# Anatomy of a helical minibinder interface on Halomonas diamine N-acetyltransferase

The target is diamine N-acetyltransferase from Halomonas; the sequence shown may be one domain of it.

Target sequence: MKISLEPITKHNWDQVARLKVSDEQRQFVADNAYSIAESLFSEHSVARAICVGGEPVGFIMYESLAYAGKPREFNIYRLMVGRDFQHCGIGRKGMRLTLDALLEQEGARRITVCYVPGNDVASDFYKSLGFREVGVSNAEMVAEIVAETTTDASSSDLHC

Starting binder, a 76-residue minibinder: MRSALEKFVQRALENGSMSGEEARDAFSYLLERIFNNPNDEEALRLLQRLLRYYARNYDYFRRRFRRYFRARIFII

Here is the predicted structure of the unmutated complex.
Amino acid sequence: MKISLEPITKHNWDQVARLKVSDEQRQFVADNAYSIAESLFSEHSVARAICVGGEPVGFIMYESLAYAGKPREFNIYRLMVGRDFQHCGIGRKGMRLTLDALLEQEGARRITVCYVPGNDVASDFYKSLGFREVGVSNAEMVAEIVAETTTDASSSDLHC
Amino acid sequence: MRSALEKFVQRALENGSMSGEEARDAFSYLLERIFNNPNDEEALRLLQRLLRYYARNYDYFRRRFRRYFRARIFII
């Protein structure tokens, strides 16, 4: 199964916007049309289609916190997989691709997600991707991945 | 000539109400115009006004988007 992240274009936006979740899930899911529209006016947000074999089946959106003086920090705040494609590992693989791009290509040092405190399913999922819970903010659990930094060998015992 | 949907969006913004289904239709219509012509200034202006309306009136919707990313997709 070949998973890719694709920009939202004139050729795929309608298919992405039409992706649906079950009625029960609608309380947890942004309408993708709203998210796509929001991305057109935000210089700090990035929206991507999650594709299988080039076909859009999911959506992910994240923001850079550079506008807040934190250019190496990112927040992934929208992720969905269409109802007909759930339970196939697509969300996990889409997240992995996003994390790799942020850490390896965008220079991210900190990537965050937020979820309802006590949601063990979300907690277990994010922990399996390398996130660590760091506390509650605005009634949401915050979890983070912090990129490894090279230890500055000259910091405390420098003799150069 | 403006479409019926374009006139509807204008009136709803002036009156301050719009149903959820009408909102999805308005977003889709305006997105179609903008993706077909990125310099469609009227569509961009209307879309920005529509976004401000929903940001003000649908804060739980934005919060539920965050909950969605936390709650559902990751069941394999």
């Amino acid at each position: 199964m070949k998973i890719s992240l694709e920009p939202i274009t004139k050729h795929n936006w309608d298919q992405v916007a039409r992706l649906k979740v079950s009625d029960e899930q609608r309380q947890f899911v942004a309408d993708n049309a709203y998210s796509i529209a929001e991305s057109l006016f935000s210089e700090h947000s990035v929206a991507r289609a999650i594709c299988v074999g080039g076909e859009p089946v999911g959506f992910i959106m994240y923001e850079s916190l550079a506008y807040a003086g934190k250019p190496r920090e990112f927040n992934i705040y929208r992720l969905m997989v269409g109802r007909d494609f759930q339970h196939c590992g697509i969300g996990r693989k889409g997240m992995r691709l996003t994390l790799d791009a942020l850490l390896e290509q965008e220079g991210a040092r900190r990537i965050t997600v937020c979820y309802v405190p006590g949601n063990d399913v979300a907690s277990d999922f994010y922990k399996s991707l390398g996130f660590r819970e760091v506390g509650v903010s605005n009634a949401e659990m915050v979890a983070e991945i912090v990129a490894e930094t090279t230890t500055d060998a000259s910091s405390s015992d420098l003799h150069c | 000539m403006r479409s019926a949907l374009e006139k509807f969006v204008q009136r709803a913004l002036e009156n301050g109400s719009m149903s959820g289904e009408e909102a999805r239709d308005a977003f889709s219509y305006l997105l179609e115009r903008i993706f077909n012509n990125p310099n469609d200034e009227e569509a961009l202006r209307l879309l920005q006004r529509l976004l401000r309306y929903y940001a003000r009136n649908y804060d739980y919707f934005r919060r539920r988007f965050r909950r969605y990313f936390r709650a559902r997709i990751f069941i394999i």

Everything below, structures and outcomes alike, is an in silico prediction drawn from a model's own scoring of the interface, and none of it was measured.

## Helix 2, helix 3 and the C-terminal tail

The first variant carried two substitutions, Q48I on helix 3 and A71I in the C-terminal tail. Predicted affinity was far lower, so the starting design remained the parent. In the parent, binder Q48 lay against target F41, while A71 had no lasting contact with the target. The variant gave no pose reliable enough to show where either isoleucine went. Both changes add greasy bulk, which may have been poorly accommodated, but the pair cannot be separated.

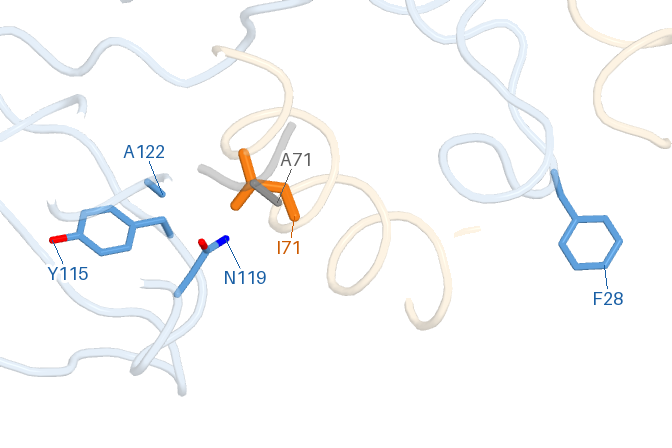
Close-up of A71I, with the old side chain in gray, the new one in orange and target residues F28, Y115, N119 and A122 in blue. These views use one predicted model apiece and draw its polar contacts as dashes; the discussion ignores those that don't recur across predictions.

The next variant combined I34V and F35L, neighbors on helix 2. It was predicted to bind more weakly than the parent, which was kept. Binder F35 had been the larger contributor, its ring resting on I8, T9, K10, W13 and I36 of the target; I34 only grazed target L40. Leucine is smaller than phenylalanine and has no aromatic ring, so it probably covered that patch less fully. The model offered no trustworthy pose to confirm this, and I34V may have played a part.

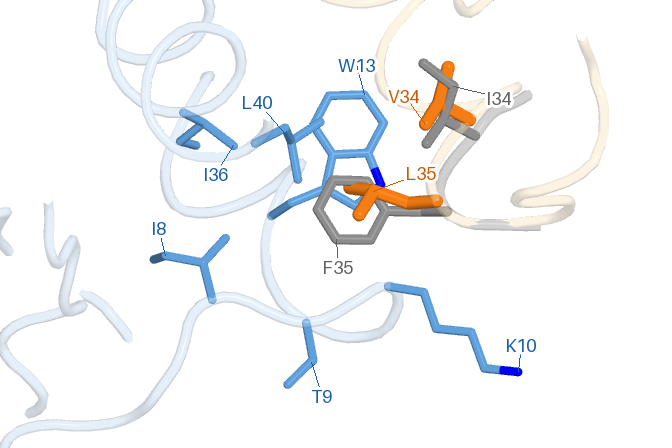
Close-up of F35L and I34V, with target residues I8, T9, K10, W13, I36 and L40.

Y68F, in the tail, was tried alone. Computed binding was essentially unchanged, and the parent stayed in place. Y68 had rested on target F28; F68 kept that contact and added one with target V116. Around it the pose shifted: the backbone of binder R67 formed a hydrogen bond to target E140, and binder R70 exchanged its contact with V116 for a hydrogen bond to N75 and packing against Y77. The substitution removes only a hydroxyl and keeps the ring, which plausibly explains the small effect.

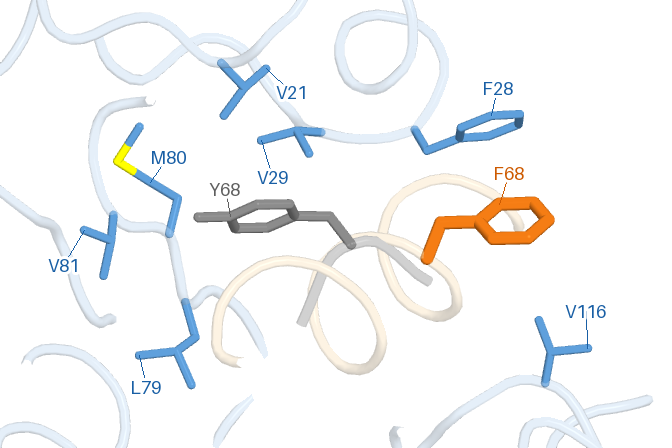
Close-up of Y68F, with target residues V21, F28, V29, L79, M80, V81 and V116.

A71N and I73P were then made together in the same tail. Predicted affinity was about the same, so neither was carried forward. Binder I73 had been nestled among L79, M80 and V81 of the target, whereas P73 lay against Y126 in a shifted pose. N71 made only slight contact with target Y77. The tail seems to have found a different resting place of similar computed value, which suggests that I73's original contacts were replaceable.

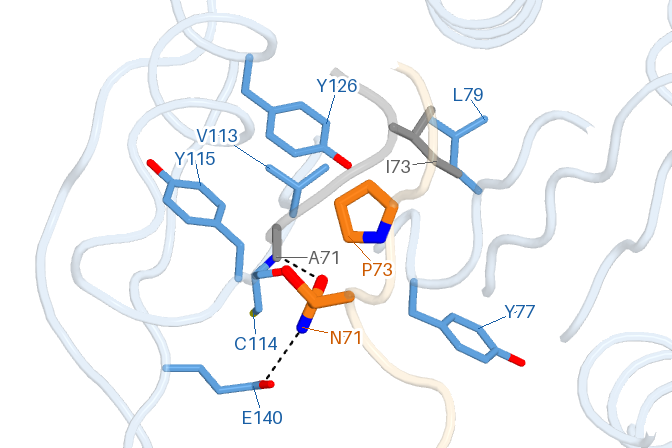
Close-up of I73P and A71N, with the old binder laid onto the new pose and target residues Y77, L79, V113, C114, Y115, Y126 and E140.

## F27 on helix 2 and R64 on helix 4

The next variant paired F27W on helix 2 with R64L on helix 4. Computed binding went down, and the parent was retained. Binder F27 had sat against A33, Y34 and A37 of the target, and R64 against target Q27. No dependable pose emerged for the variant. Tryptophan's extra bulk might have been hard to fit beside two alanines, but the loss of arginine could equally have been responsible.

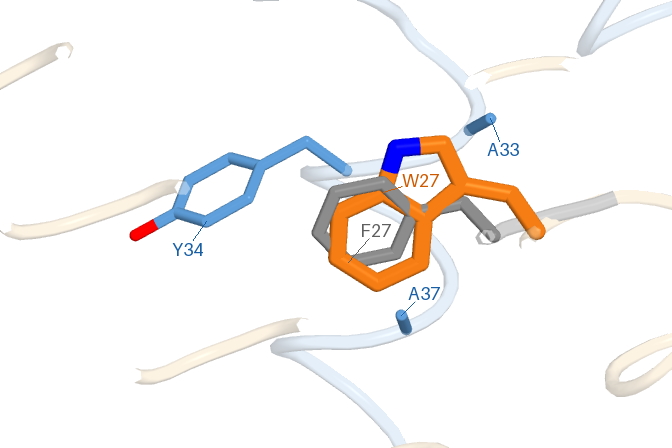
Close-up of F27W, with target residues A33, Y34 and A37.

R64L appeared again, this time with Y68E in the tail. The variant was predicted to bind more weakly, leaving the parent unchanged. The parent's Y68 ring had lain on target F28, a surface that offers a carboxylate little. R64, as before, had been in contact with target Q27. The new placement of both side chains was too uncertain to interpret, and the pairing leaves open which substitution did the harm.

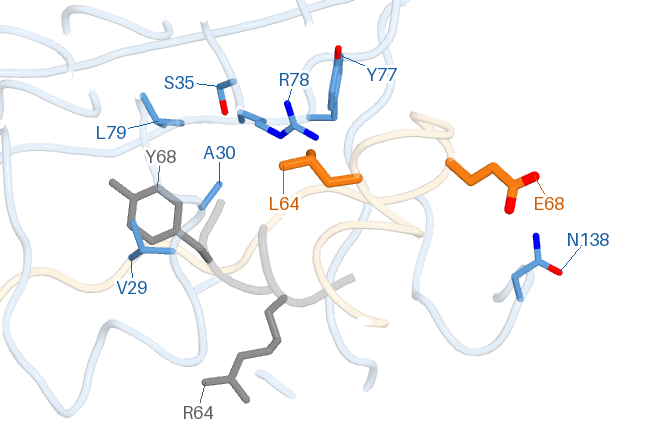
Close-up of Y68E and R64L, with the variant laid onto the earlier design's pose and target residues V29, A30, S35, Y77, R78, L79 and N138.

R64L was also tested by itself. Predicted affinity was again lower, and the parent stood. This isolates the position: exchanging arginine for leucine was enough to cause a plain loss. Target Q27 is polar, so a charged, polar partner probably suits it better than a purely hydrophobic one. The same loss could account for the two preceding results, without showing that F27W or Y68E was harmless. Here too, the model did not settle on a pose that would reveal the leucine's contacts.

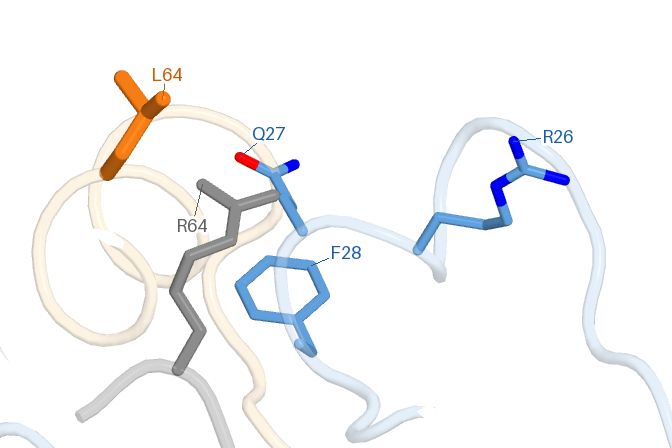
Close-up of R64L, with the variant laid onto the earlier design's pose and target residues R26, Q27 and F28.

## Where helices 2 and 3 meet W13, F41 and their neighbors

E32D on helix 2 was combined with L44G on helix 3. The outcome was lower computed binding, and the parent was kept. D32 still rested on target W13, as E32 had. At position 44, leucine's contact with target F41 shrank to a slight touch, as expected when glycine leaves no side chain to cover an aromatic ring. The pose also moved, and the tail lost contacts between binder R67 and target V116 and between binder I73 and target L79. L44G is the likelier cause, though the two were not tested apart.

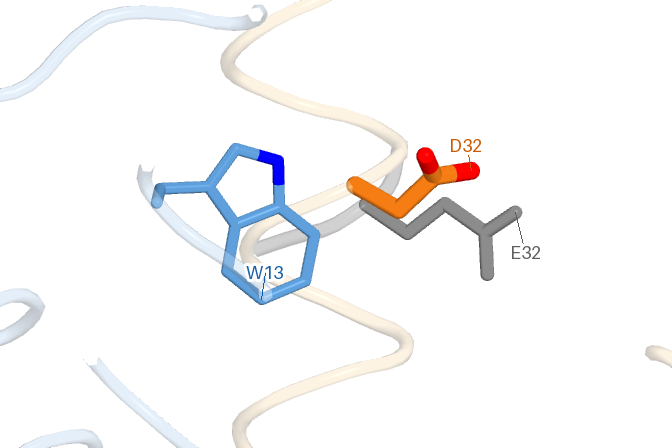
Close-up of E32D, with target residue W13.

R62Y on helix 4 and R72N in the tail came next. Predicted affinity barely moved, so the parent kept its place. Binder R62 had been close to target R78, a meeting of like charges; Y62 made no lasting contact. R72 had lain on Q25 and V29 of the target, while N72 only brushed F28, V29 and L79. Binder I73 also lost its contact with target L79 as the pose shifted. Relief of the charge clash may have offset the lost packing, but the contacts alone cannot establish that balance.

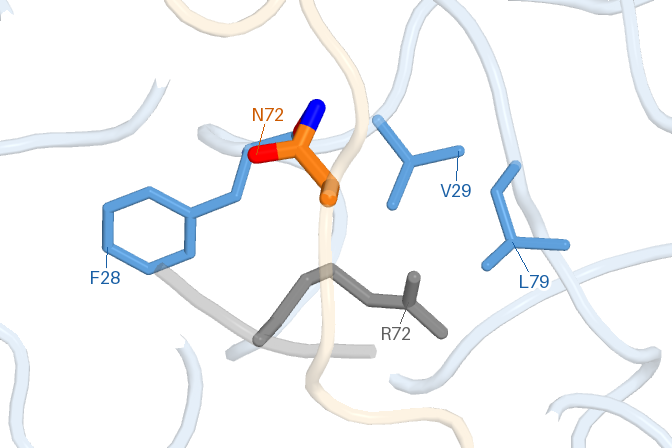
Close-up of R72N, with the old binder laid onto the new pose and target residues F28, V29 and L79.

L31A, a single substitution on helix 2, followed. The variant was predicted to bind far more weakly, and the parent was not replaced. Binder L31 had been enclosed by W13, A33, I36 and A37 of the target, a thoroughly hydrophobic setting. Alanine is much smaller and would be expected to leave part of that space empty. The model could not place the variant with confidence, so the cavity is inferred rather than seen.

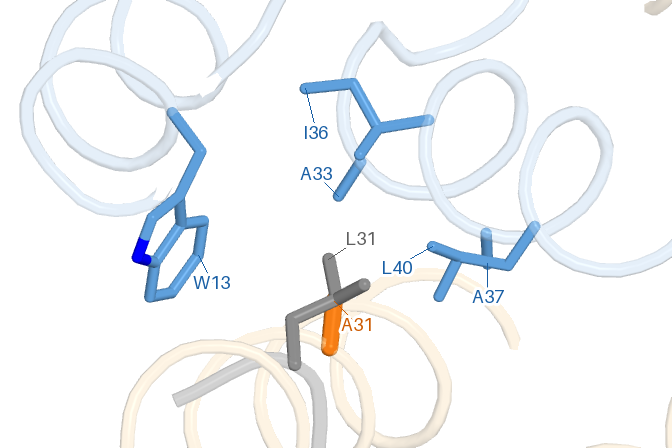
Close-up of L31A, with target residues W13, A33, I36, A37 and L40.

## Position 51 on helix 3 and its surroundings

L51V was made alone on helix 3. Computed binding went up, and this variant became the new parent. Binder L51 had touched Y34, A37, E38 and F41 of the target; V51 kept the last three and gave up Y34. In the tail, binder R70 no longer packed on target V116. The gain therefore came with fewer contacts, not more. Valine's smaller side chain may simply fit this site more comfortably.

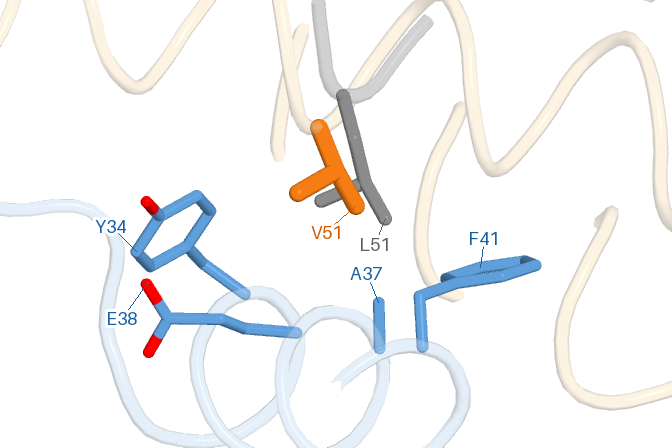
Close-up of L51V, with target residues Y34, A37, E38 and F41.

On this new parent, S28L and F35N were introduced together on helix 2. Predicted affinity was far lower, and the V51 design remained the parent. S28 had only grazed W13 and A33 of the target, and L28 made firmer contact with A33. N35 kept K10 and W13 but lost T9 and I36. Elsewhere, binder R24 moved away from target R26 and formed a hydrogen bond to the backbone of target A17, and binder F65 gained contact with F28, while binder L44 came off F41. A small polar asparagine is probably a poor replacement for phenylalanine beside W13 and I36, although S28L was not tested separately.

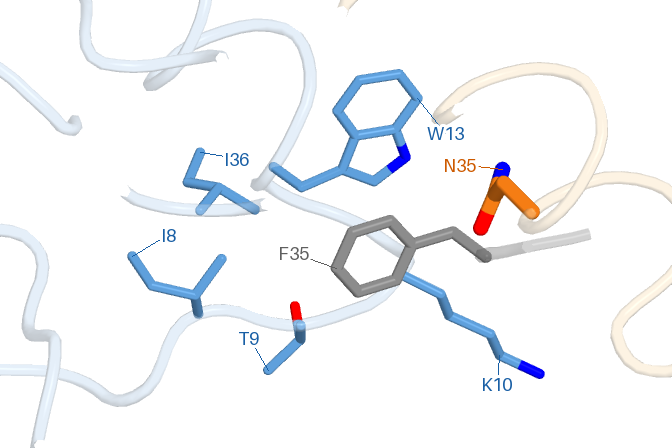
Close-up of F35N, with target residues I8, T9, K10, W13 and I36.

Q48N on helix 3 was paired with I73F in the tail. The pair was predicted to bind more weakly, and the parent was unchanged. N48 still lay against target F41, as Q48 had. I73 had been in contact with L79 and Y126 of the target, but F73 turned up beside V29 in a shifted pose. The larger aromatic ring may not have fitted the old site. Even so, the contacts do not make clear why the new arrangement scored lower.

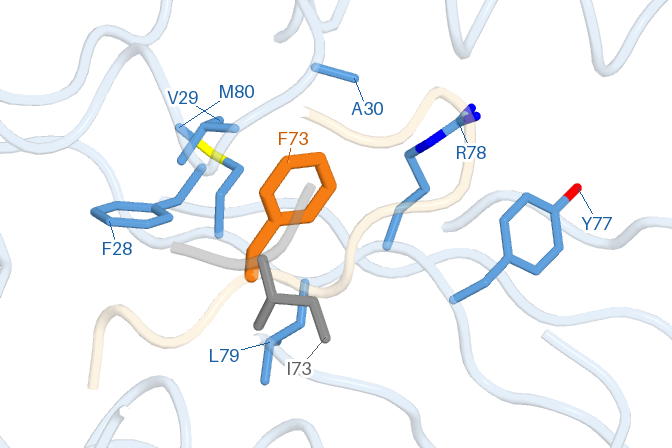
Close-up of I73F, with target residues F28, V29, A30, Y77, R78, L79 and M80.

## The start of helix 2 and the tail

G20R, near the start of helix 2, was combined with F69R in the tail. Predicted affinity was higher, and the double variant became the parent. G20 had made no lasting contact; R20 formed a salt bridge with target D31 and hydrogen bonds to the backbone of target R26 and V29, despite lying close to R26's like charge. F69 had barely brushed target F28, whereas R69 formed a salt bridge with target E63 and packed on Y67. The pose shifted too: binder Y54 gained a hydrogen bond to target D31, and both A55 and D59 gained contacts with target Y34. Two positive side chains meeting two acidic residues offer a sensible explanation, but their shares of the gain are unknown.

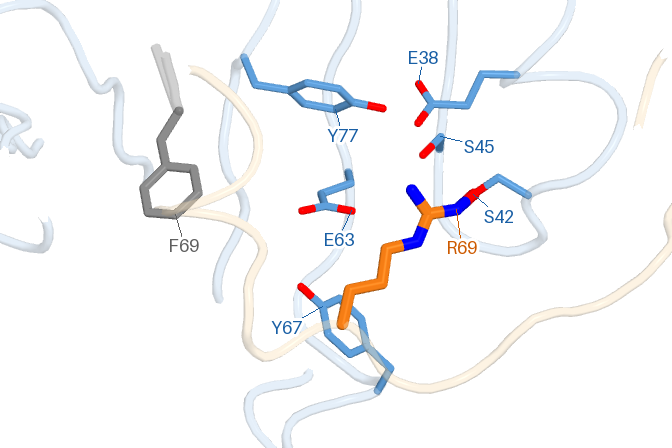
Close-up of F69R, with the old binder laid onto the new pose and target residues E38, S42, S45, E63, Y67 and Y77.

F27I on helix 2 was made with R70Y in the tail. The variant was predicted to bind more tightly and was carried forward as the parent. I27 held on to A33 and Y34 of the target but gave up the A37 contact that F27 had made. R70 had no lasting contact in this parent, and Y70 only skimmed target Y77. A more compact hydrophobic side chain may suit position 27, yet the gain belongs to the pair as tested.

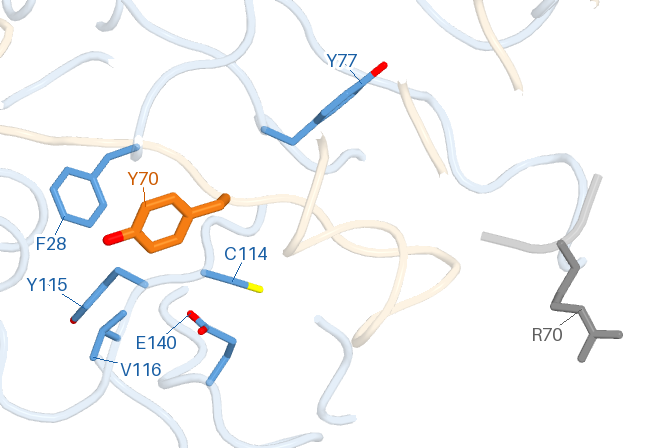
Close-up of R70Y, with the old binder laid onto the new pose and target residues F28, Y77, C114, Y115, V116 and E140.

## The far end of the tail, and L31 revisited

Y70R, which restored arginine at that position, was joined by I76Q at the C-terminus. Computed binding held steady, and the parent was kept. Y70 had only skimmed target Y77, and I76 had only touched target Q86; both slight contacts vanished as the pose shifted. With so little to lose, a small effect is unsurprising. It also hints that R70Y contributed little to the preceding gain, though I76Q clouds the comparison.

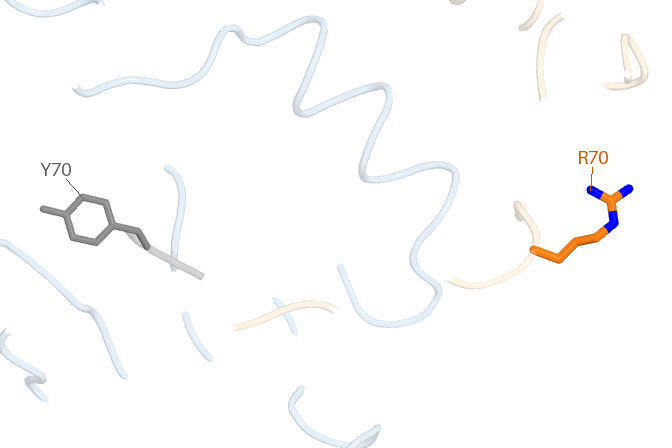
Close-up of Y70R, with the old binder laid onto the new pose and no target residue close enough to be drawn.

F74A was combined with I76Q, both in the tail. Predicted affinity was again nearly level, and the parent stayed. F74 had packed on F28 and V29 of the target, and A74 reached neither. I76's slight contact with target Q86 disappeared as well. Losing an aromatic side chain from a hydrophobic surface would normally be expected to cost something, so the contacts do not explain this result. The shifted pose may have compensated.

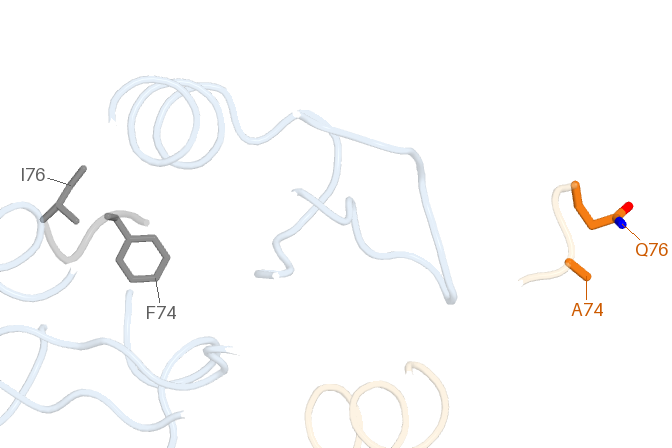
Close-up of F74A and I76Q, with the old binder laid onto the new pose and no target residue close enough to be drawn.

L31F on helix 2 was made with I75A in the tail. The result was far lower predicted affinity, and the parent was retained. L31 still sat among W13, A33, I36 and A37 of the target, while I75 had no lasting contact. Phenylalanine is bulkier than leucine and may have been too large for the space, although no reliable pose was available to show it. I75A seems the less likely cause, but it was not tested alone.

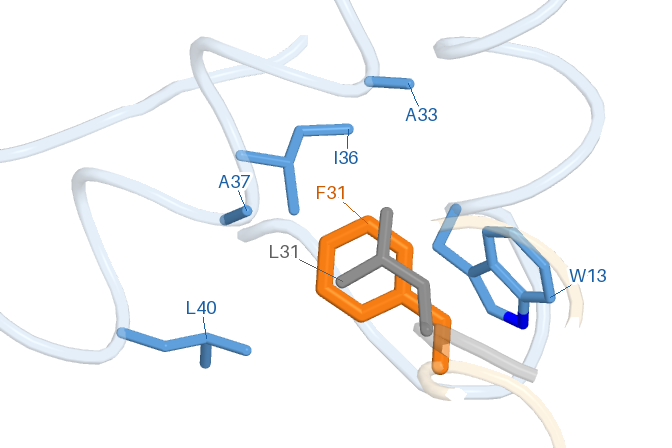
Close-up of L31F, with target residues W13, A33, I36, A37 and L40.

The overall best was therefore the variant carrying G20R, F27I, L51V, F69R and R70Y, which was predicted to bind far more tightly than the starting design, with a confidently modelled interface.

Best design: MRSALEKFVQRALENGSMSREEARDAISYLLERIFNNPNDEEALRLLQRLVRYYARNYDYFRRRFRRYRYARIFII

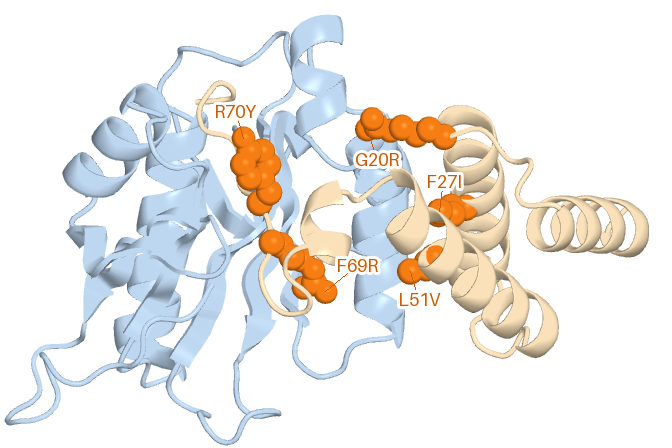
The whole final complex, with the target in pale blue, the binder in pale orange and the side chains that differ from the start as orange spheres.

## What this target wants from a binder

The predictions favor a hydrophobic ridge on helix 2. Position 31 wants leucine: alanine alone was strongly unfavorable, and phenylalanine was too, though alongside I75A. Position 35 appears to want phenylalanine against the target's W13 and I36; leucine and asparagine both accompanied losses, each with a second substitution. Position 27 accepts a compact hydrophobic residue beside target A33 and Y34, with isoleucine part of a favorable pair.

On helix 3, valine at position 51 is the clearest gain, because it was tested alone. Leucine at position 44 probably helps cover target F41, and replacing it with glycine looks unwise. Q48 also touches F41, but its replacements were never isolated.

Charge should be matched to the target's acidic residues. Arginines at positions 20 and 69, facing D31 and E63, were favorable as a pair. Arginine at position 64 should not become leucine, at least in the starting design where this was tested; it is not among the main contacts of the final model.

Much of the tail appears forgiving. Y68F alone changed little, as did the combinations that altered positions 70, 74 and 76. Position 73 tolerated proline alongside A71N, but phenylalanine there accompanied a loss alongside Q48N. The predictions therefore favor protecting the helix 2 ridge, keeping position 51 compact and placing positive charge opposite acidic residues, before spending effort on the tail.